# Side-chain changes in a minibinder against a Pedobacter DUF4488 protein

The target was a DUF4488 domain-containing protein from Pedobacter.

Target sequence, possibly a single domain: MRKSIFNAITLVALCLSTNIAFGQKDKLVGTWEFVKVAPPNAEKICYTSLRTFDEKGDYIQIAATANGAVIQAKGRFEIFEEGIVKELITFTPNPDRKDKTFNFNYRFVTEGNHNLMIIEGGTKVVNGYATVEWREVWRKVEEYKQ

Starting binder sequence: MDEFVRALMRYLSRELRRRTGREVTFIVFRGAIWAILEGKIVRLLTEKELEEFRRSPDFEERAERILRRLEEVAR

In silico complex, binder last:
Amino acid sequence: MRKSIFNAITLVALCLSTNIAFGQKDKLVGTWEFVKVAPPNAEKICYTSLRTFDEKGDYIQIAATANGAVIQAKGRFEIFEEGIVKELITFTPNPDRKDKTFNFNYRFVTEGNHNLMIIEGGTKVVNGYATVEWREVWRKVEEYKQ
Amino acid sequence: MDEFVRALMRYLSRELRRRTGREVTFIVFRGAIWAILEGKIVRLLTEKELEEFRRSPDFEERAERILRRLEEVAR
């Protein structure tokens, strides 16, 4: 009896966790184009890049080049908590990043007709205040599905 | 997005689902058509190829070539 009750509780918890994860993803789900780096980032050569989050928890980031798409990273994502996403990179041409998890903050901003996502990370504490080492602006791209 | 591109995307999506059971998402990005399919993102038609297609009298033949490319991505 006690084992059966324990198994039922475990199964219910797994189902609930799955539903919660799907409910928290709907704002991130979609395709985003890279717009720019923002302070505190040093100015860099900006590549044309697309980042896609799907409903299954899969994530892909590519560079759009003259020869087509070059994979920068593929893997999984999950909402760790509101405003923080985790990316687990399972495929990348950069071996230092393979099988690593990267957390970053995200927030959404509407500017004119553009739906923007601001992402930032590398959080550290300086003089008692949390700061970030990098920040990027991404813009939602219209998707066409049947 | 114009009616030609919508019609092409609709045709390709319908035919891919019919032949393979796979779903595809399209985006228009910098004048090109990109496809998101089976954990991949690929540039399906460049802006130049799309313009050439738009002017071609052979819609069915050209659409079939593009559909075969999508089928290969789906493998």
């Amino acid at each position: 009896m006690r084992k059966s009750i324990f198994n039922a509780i475990t199964l219910v918890a797994l189902c609930l966790s799955t539903n919660i994860a799907f409910g928290q993803k709907d704002k991130l789900v979609g395709t985003w184009e890279f717009v720019k780096v923002a302070p505190p980032n040093a100015e860099k050569i900006c590549y044309t890049s697309l980042r896609t989050f799907d409903e299954k928890g899969d994530y892909i980031q590519i560079a759009a080049t003259a020869n087509g798409a070059v994979i920068q990273a593929k893997g999984r994502f999950e909402i760790f908590e509101e405003g923080i996403v985790k990316e687990l990179i399972t495929f990348t041409p950069n071996p230092d990043r393979k099988d690593k998890t990267f957390n970053f903050n995200y927030r959404f901003v509407t500017e004119g007709n553009h739906n923007l996502m601001i992402i930032e990370g590398g959080t550290k504490v300086v003089n008692g205040y949390a700061t970030v080492e990098w920040r990027e602006v991404w813009r939602k791209v219209e998707e066409y599905k049947q | 997005m114009d009616e030609f591109v919508r019609a092409l995307m609709r045709y390709l999506s319908r035919e891919l689902r019919r032949r393979t059971g796979r779903e595809v998402t399209f985006i228009v990005f910098r004048g090109a058509i990109w496809a998101i399919l089976e954990g991949k993102i690929v540039r399906l038609l460049t802006e130049k190829e799309l313009e050439e297609f738009r002017r071609s009298p052979d819609f069915e033949e050209r659409a079939e070539r593009i559909l075969r490319r999508l089928e290969e991505v789906a493998r």

All structures and effects on binding described here were computed, not measured.

## Round 1: p.Arg14Ser and p.Ile41Val

The starting design was the first incumbent, the best so far. Its Arg14, in helix 1, grazed target Gln146, and its Ile41, in strand 3, packed against target Ile60 and Ile62.

The pair left predicted binding essentially unchanged and was not kept. Ser14 hydrogen-bonded to Gln146 and Val41 retained both partners, while binder Trp34 lost target Leu50. The hydrophobic patch apparently tolerated a smaller branched residue at 41.

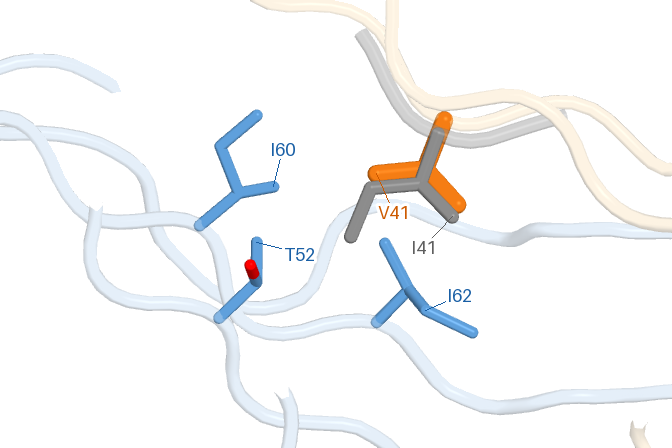
Close-up of p.Ile41Val near target Thr52, Ile60 and Ile62, with the old side chain gray, the new one orange and target residues blue. These views use one predicted model apiece and draw its polar contacts as dashes; the description keeps to bonds found in a majority of the models.

## Round 2: p.Arg14His and p.Phe29Leu

Binder Arg14 lay at the edge of target Gln146, while Phe29, in strand 1, rested on target Glu33, Thr48 and Leu50.

This variant greatly underperformed the incumbent in silico and could not be placed reliably on the target. Leucine may have been a poor substitute for the broad, flat ring, though His14 could share the blame.

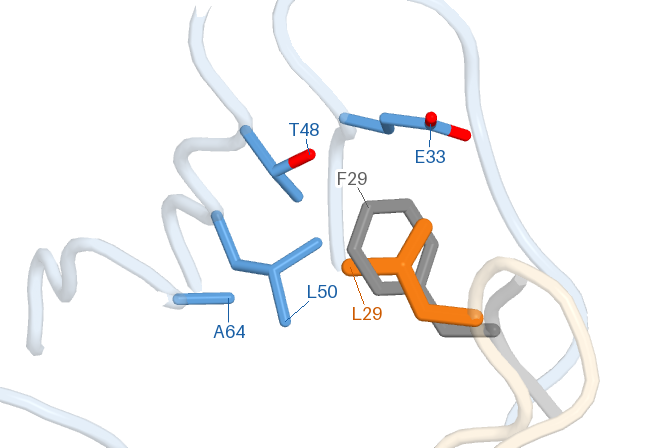
Close-up of p.Phe29Leu with target Glu33, Thr48, Leu50 and Ala64.

## Round 3: p.Ile33Val and p.Arg43Met

Binder Ile33, in strand 2, had no lasting target contact. Arg43, in strand 3, hydrogen-bonded to the backbone of target Thr65 and Ala66.

Together the changes were predicted to strengthen binding, and the variant became the incumbent. Val33 also stayed off the target, while Met43 packed against target Gly68. Binder Phe29 gained target Ala64, and binder Trp34 exchanged target Leu50 for Gly68. A flexible, nonpolar chain may have fitted this turn more snugly, but neither change was tested alone.

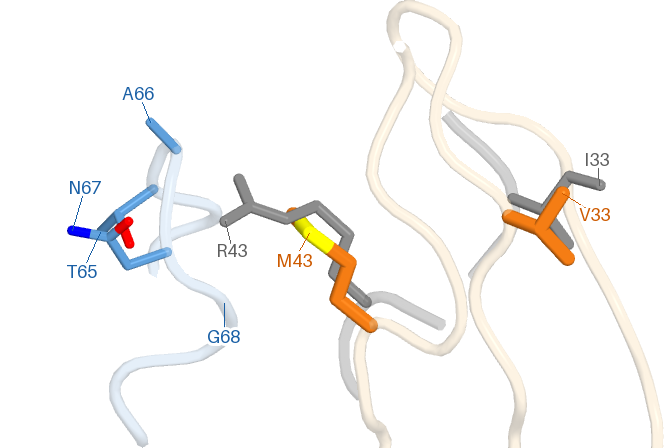
Close-up of p.Arg43Met and p.Ile33Val with target Thr65, Ala66, Asn67 and Gly68.

## Round 4: p.Met43Phe

The binder's newly adopted Met43 lay against target Gly68.

Phenylalanine there was predicted to weaken binding sharply, so methionine stayed. No dependable binding pose emerged. Arginine and methionine can both bend along a surface, whereas a rigid ring probably crowded the target's turn.

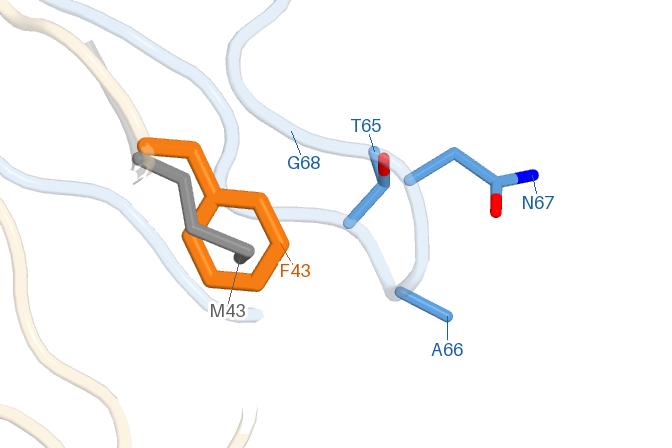
Close-up of p.Met43Phe with target Thr65, Ala66, Asn67 and Gly68.

## Round 5: p.Met43Pro

Proline replaced the same strand 3 methionine, which touched target Gly68.

In silico, the variant underperformed the incumbent by a wide margin, and its position on the target was uncertain. Proline has little reach and lacks a backbone amide hydrogen, so it may have both lost the contact and distorted the strand.

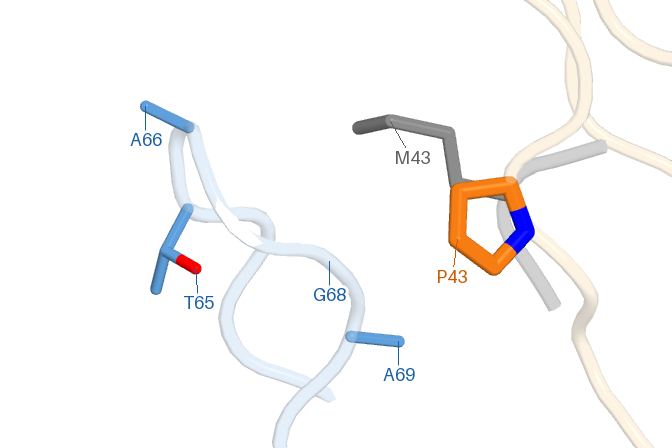
Close-up of p.Met43Pro with target Thr65, Ala66, Gly68 and Ala69.

## Round 6: p.Val28Ile and p.Met43Phe

Binder Val28, in strand 1, brushed target Val141, and Met43 still leaned on target Gly68.

Predicted binding weakened greatly, and the pair was discarded. The complex had no well-defined arrangement. Phe43 alone had done similar damage, so this round revealed little about Ile28 except that it offered no rescue.

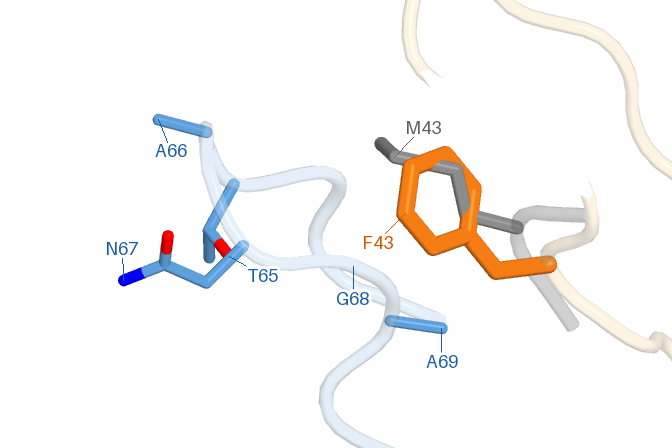
Close-up of p.Met43Phe with target Thr65, Ala66, Asn67, Gly68 and Ala69.

## Round 7: p.Ser13Asn and p.Phe29Gln

Binder Ser13, in helix 1, only skimmed target Gln146. Phe29 covered target Glu33, Thr48, Leu50 and Ala64.

The incumbent far outperformed this variant in silico. No trustworthy pose was found. A polar amide would be expected to cover Leu50 and Ala64 poorly, although Asn13 might also have contributed.

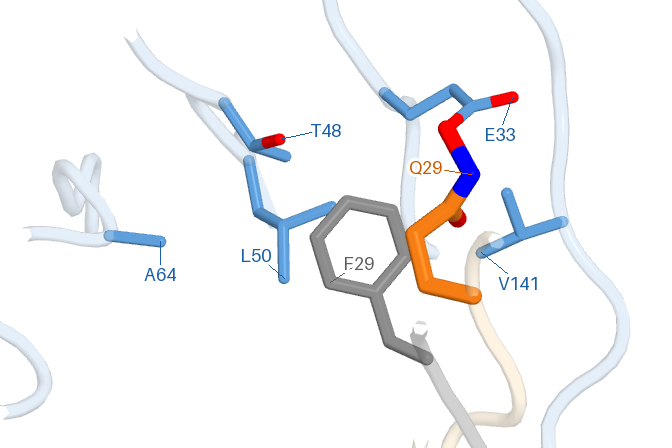
Close-up of p.Phe29Gln with target Glu33, Thr48, Leu50, Ala64 and Val141.

## Round 8: p.Ser13Asn

This round changed only binder Ser13, with its faint contact to target Gln146.

The change was predicted to weaken binding and was dropped. Asn13 packed against Gln146, and binder Ile36 gained target Thr31, so the contacts did not explain the loss. Asparagine's low helix propensity may have mattered. The milder decline suggested that Gln29 had added substantially to the previous round's loss.

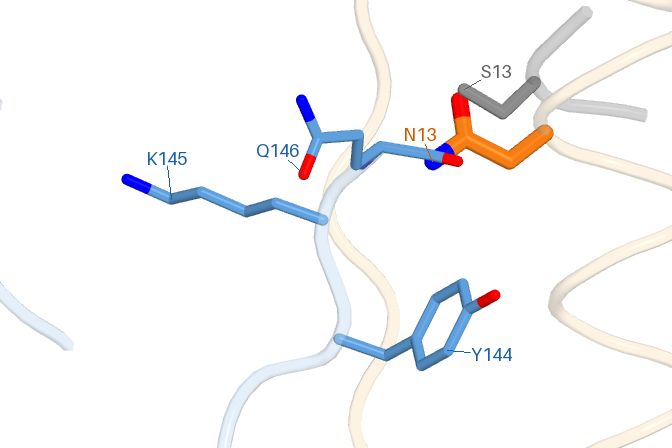
Close-up of p.Ser13Asn with target Tyr144, Lys145 and Gln146.

## Round 9: p.Phe29Tyr and p.Ile41Val

Binder Phe29 spanned target Glu33, Thr48, Leu50 and Ala64, while Ile41 sat on target Ile60 and Ile62.

The variant performed about level with the incumbent in silico and did not replace it. Tyr29 kept those contacts except Thr48, and Val41 held both isoleucines. Set beside the leucine and glutamine variants, this suggested that an aromatic ring was what mattered at 29.

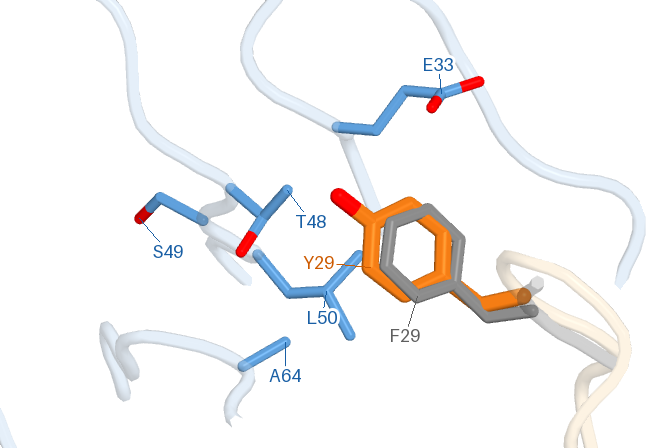
Close-up of p.Phe29Tyr with target Glu33, Thr48, Ser49, Leu50 and Ala64.

## Round 10: p.Trp34Phe

Binder Trp34, in strand 2, lay across target Ile62, Ala64, Gly68 and Ala69.

The smaller ring was predicted to weaken binding, and tryptophan stayed. Phe34 reached only target Leu50 and Ile62. Binder Ser13 gained packing with target Gln146, but binder Ile27 lost target Glu143, and the backbone of binder Gly39 lost its hydrogen bond to target Lys74. The small alanine and glycine residues probably left a space that tryptophan filled better.

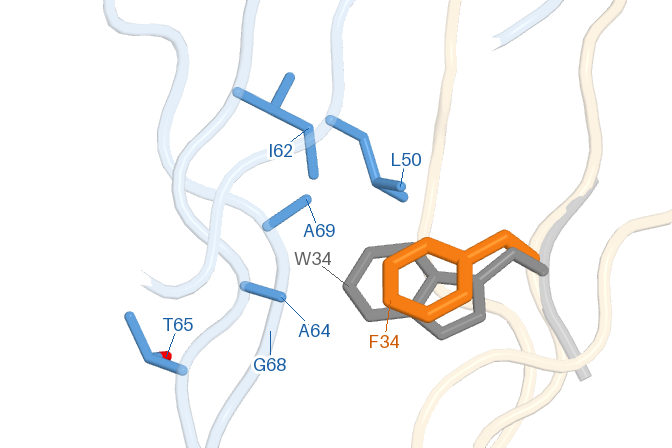
Close-up of p.Trp34Phe with target Leu50, Ile62, Ala64, Gly68 and Ala69.

## Round 11: p.Trp34Asn

Asparagine took the place of binder Trp34 over target Ile62, Ala64, Gly68 and Ala69.

This variant underperformed severely in silico and was rejected. Its placement on the target was unreliable. The decline from tryptophan through phenylalanine to asparagine pointed to a need for a large hydrophobic surface.

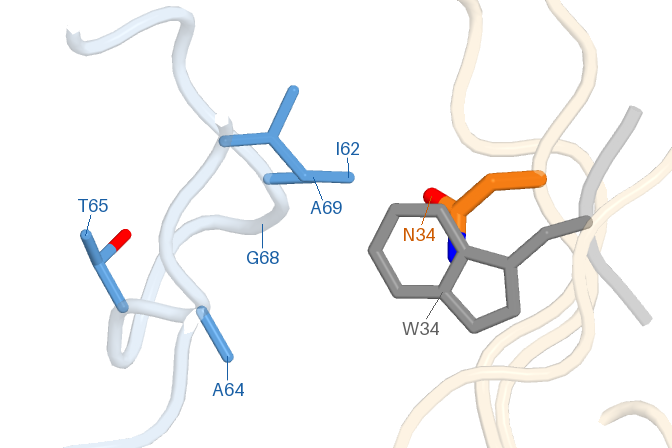
Close-up of p.Trp34Asn with target Ile62, Ala64, Thr65, Gly68 and Ala69.

## Round 12: p.Arg6Pro and p.Ile36Leu

Binder Arg6, in helix 1, grazed target Tyr144. Ile36, in strand 2, lightly touched target Thr31, Thr52 and Glu143.

The pair was predicted to weaken binding, leaving the incumbent in place. Pro6 made no persistent contact, and Leu36 packed against Thr52. Proline may have disrupted the helix, or leucine may have suited the strand less than β-branched isoleucine.

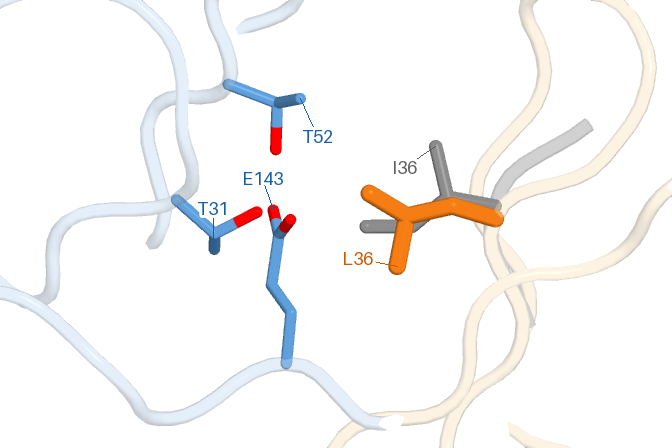
Close-up of p.Ile36Leu with target Thr31, Thr52 and Glu143.

## Round 13: p.Ile27Phe and p.Ile66Val

Binder Ile27, in strand 1, packed against target Leu50, Val141 and Glu143. Ile66, in helix 3, had no regular target contact.

The variant outperformed the incumbent in silico, and both changes were carried forward. Phe27 kept the old partners and added target Thr31, while binder Thr25 lost target Lys145. Val66 remained off the interface. Fuller packing by the ring was a plausible explanation, though an indirect effect of Val66 could not be excluded.

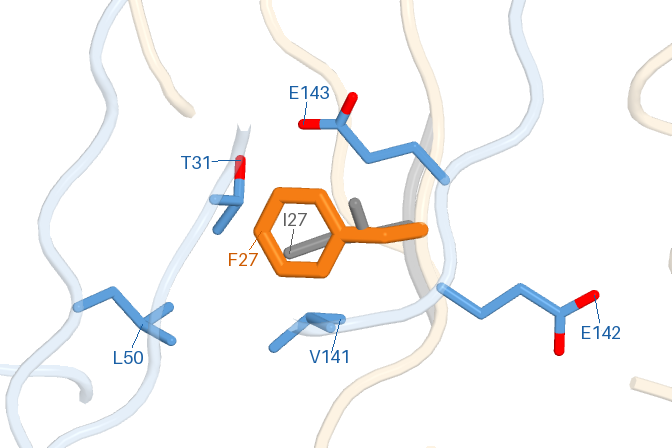
Close-up of p.Ile27Phe with target Thr31, Leu50, Val141, Glu142 and Glu143.

## Round 14: p.Arg30Phe

Binder Arg30, in the loop after strand 1, rested against target Thr48.

A large weakening of binding was predicted, and arginine was retained. The variant had no convincing pose. This loop position may have needed a long, flexible side chain with a polar tip, which phenylalanine could not supply.

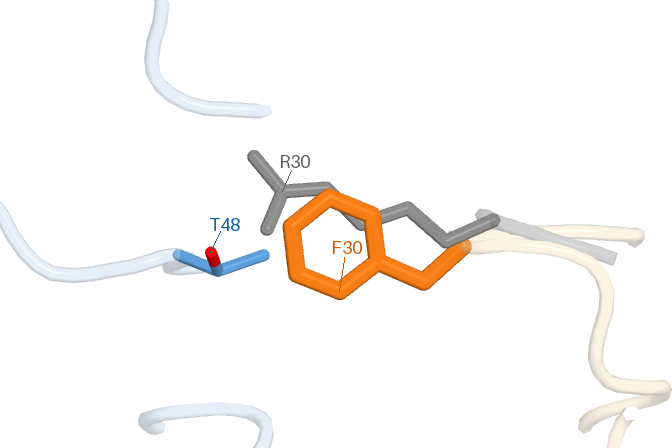
Close-up of p.Arg30Phe with target Thr48.

## Round 15: p.Ser13Leu and p.Phe27His

In this incumbent, Ser13 hydrogen-bonded to target Gln146, and Phe27 contacted target Thr31, Leu50, Val141 and Glu143.

The pair markedly underperformed in silico and was set aside. No binding arrangement could be assigned with confidence. Histidine was probably too polar for Leu50 and Val141, and leucine could not make serine's side-chain hydrogen bond; either could have been responsible.

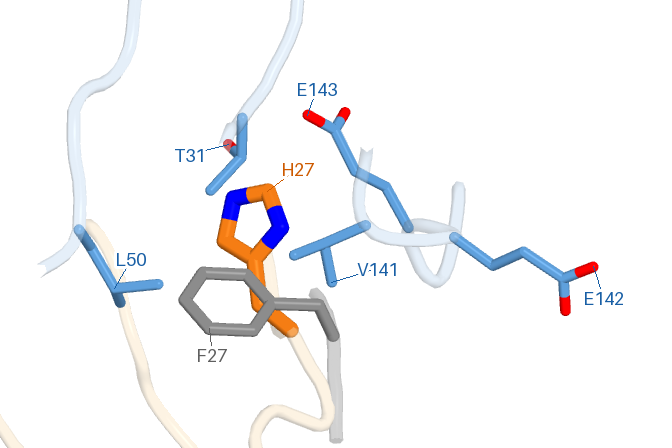
Close-up of p.Phe27His with target Thr31, Leu50, Val141, Glu142 and Glu143.

## Round 16: p.Arg6Trp and p.Arg30His

Binder Arg6 now formed a salt bridge with target Glu142 and packed against target Tyr144. Arg30 lay on target Thr48.

Replacing both arginines was predicted to weaken binding, so both remained. Trp6 kept Tyr144 but lost the salt bridge, and His30 scarcely reached Thr48. Lost charge pairing, shorter reach or both may have caused the decline.

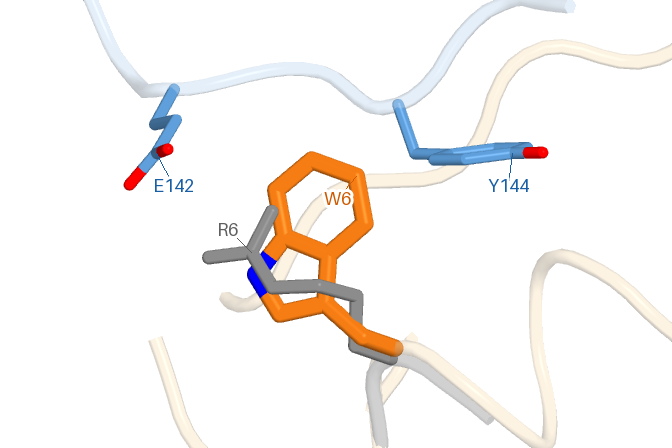
Close-up of p.Arg6Trp with target Glu142 and Tyr144.

## Round 17: p.Met9Phe

Binder Met9, in helix 1, packed against target Tyr144.

This single change was predicted to strengthen binding and gave a new incumbent. Phe9 stayed on Tyr144. Binder Met1 gained packing with that tyrosine and a backbone hydrogen bond to target Glu142. Binder Met43 added target Ala66, while Phe27 lost target Glu143. Ring-to-ring packing may have seated the helix better against the target's C-terminal tail.

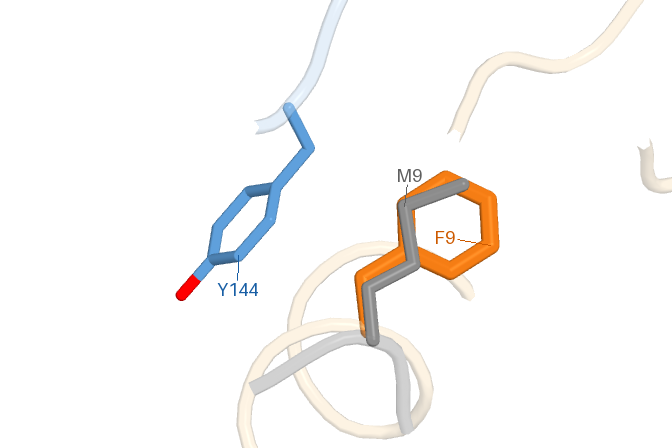
Close-up of p.Met9Phe with target Tyr144.

## Round 18: p.Met1Lys

Met1, at the binder's N-terminus, made a backbone hydrogen bond to target Glu142 and packed against Glu142 and Tyr144.

With lysine, the design underperformed the incumbent in silico, and methionine was kept. Lys1 formed a salt bridge with Glu142 but gave up the packing and the hydrogen bond. A probably exposed charge pair seemed too little compensation.

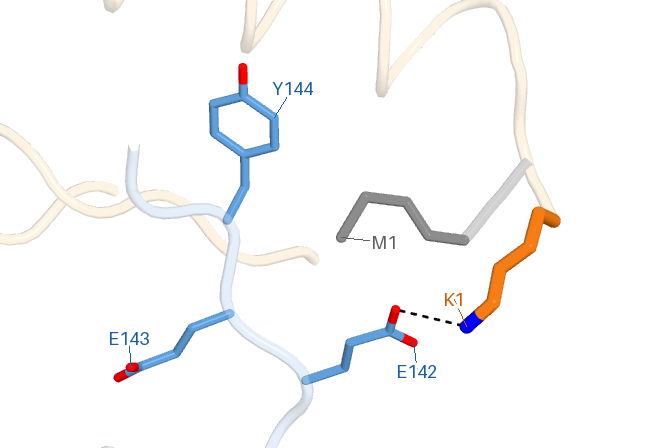
Close-up of p.Met1Lys with target Glu142, Glu143 and Tyr144.

## The final design

The round 17 variant was the best overall, carrying p.Met9Phe, p.Ile27Phe, p.Ile33Val, p.Arg43Met and p.Ile66Val. It far outperformed the starting design in silico, and its interface was predicted with confidence.

Final binder sequence: MDEFVRALFRYLSRELRRRTGREVTFFVFRGAVWAILEGKIVMLLTEKELEEFRRSPDFEERAERVLRRLEEVAR

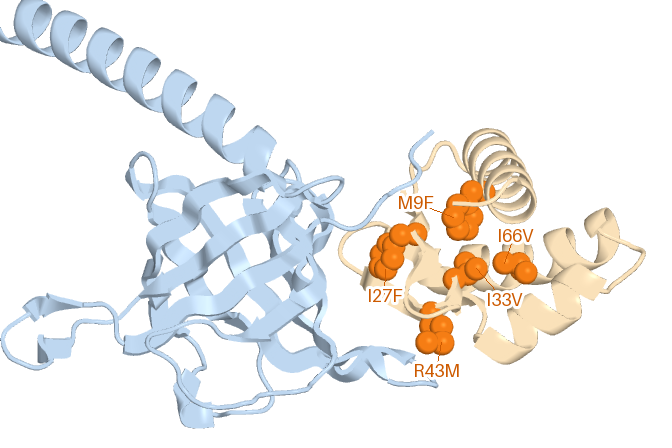
The whole final complex, with the target pale blue, the binder pale orange and side chains that differ from the start as orange spheres.

## What this target wants from a binder

The predictions favored aromatic side chains over the target's strands: binder Phe27 on Thr31, Leu50 and Val141; Phe29, or possibly tyrosine, on Glu33, Leu50 and Ala64; and Trp34 across Ile62, Ala64, Gly68 and Ala69. Branched hydrophobic residues flanked them, with binder Ile36 on target Thr52 and isoleucine or valine at 41 on target Ile60 and Ile62.

At the target's tail, the models favored binder Phe9 and Met1 against Tyr144, and Arg6 paired with Glu142. Binder Phe26 held Tyr144 through packing and a backbone-to-backbone hydrogen bond. Flexible side chains were preferred at the edges, with binder Met43 along target Ala66, Asn67 and Gly68, and Arg30 hydrogen-bonding to target Thr48.

The predictions argued against phenylalanine or proline at binder position 43, phenylalanine at 30, smaller residues at 34, asparagine at 13 and lysine at 1. Paired changes also cast doubt on histidine at 27, leucine or glutamine at 29, and giving up Arg6. A new salt bridge did not make up for lost packing and hydrogen bonding in these models.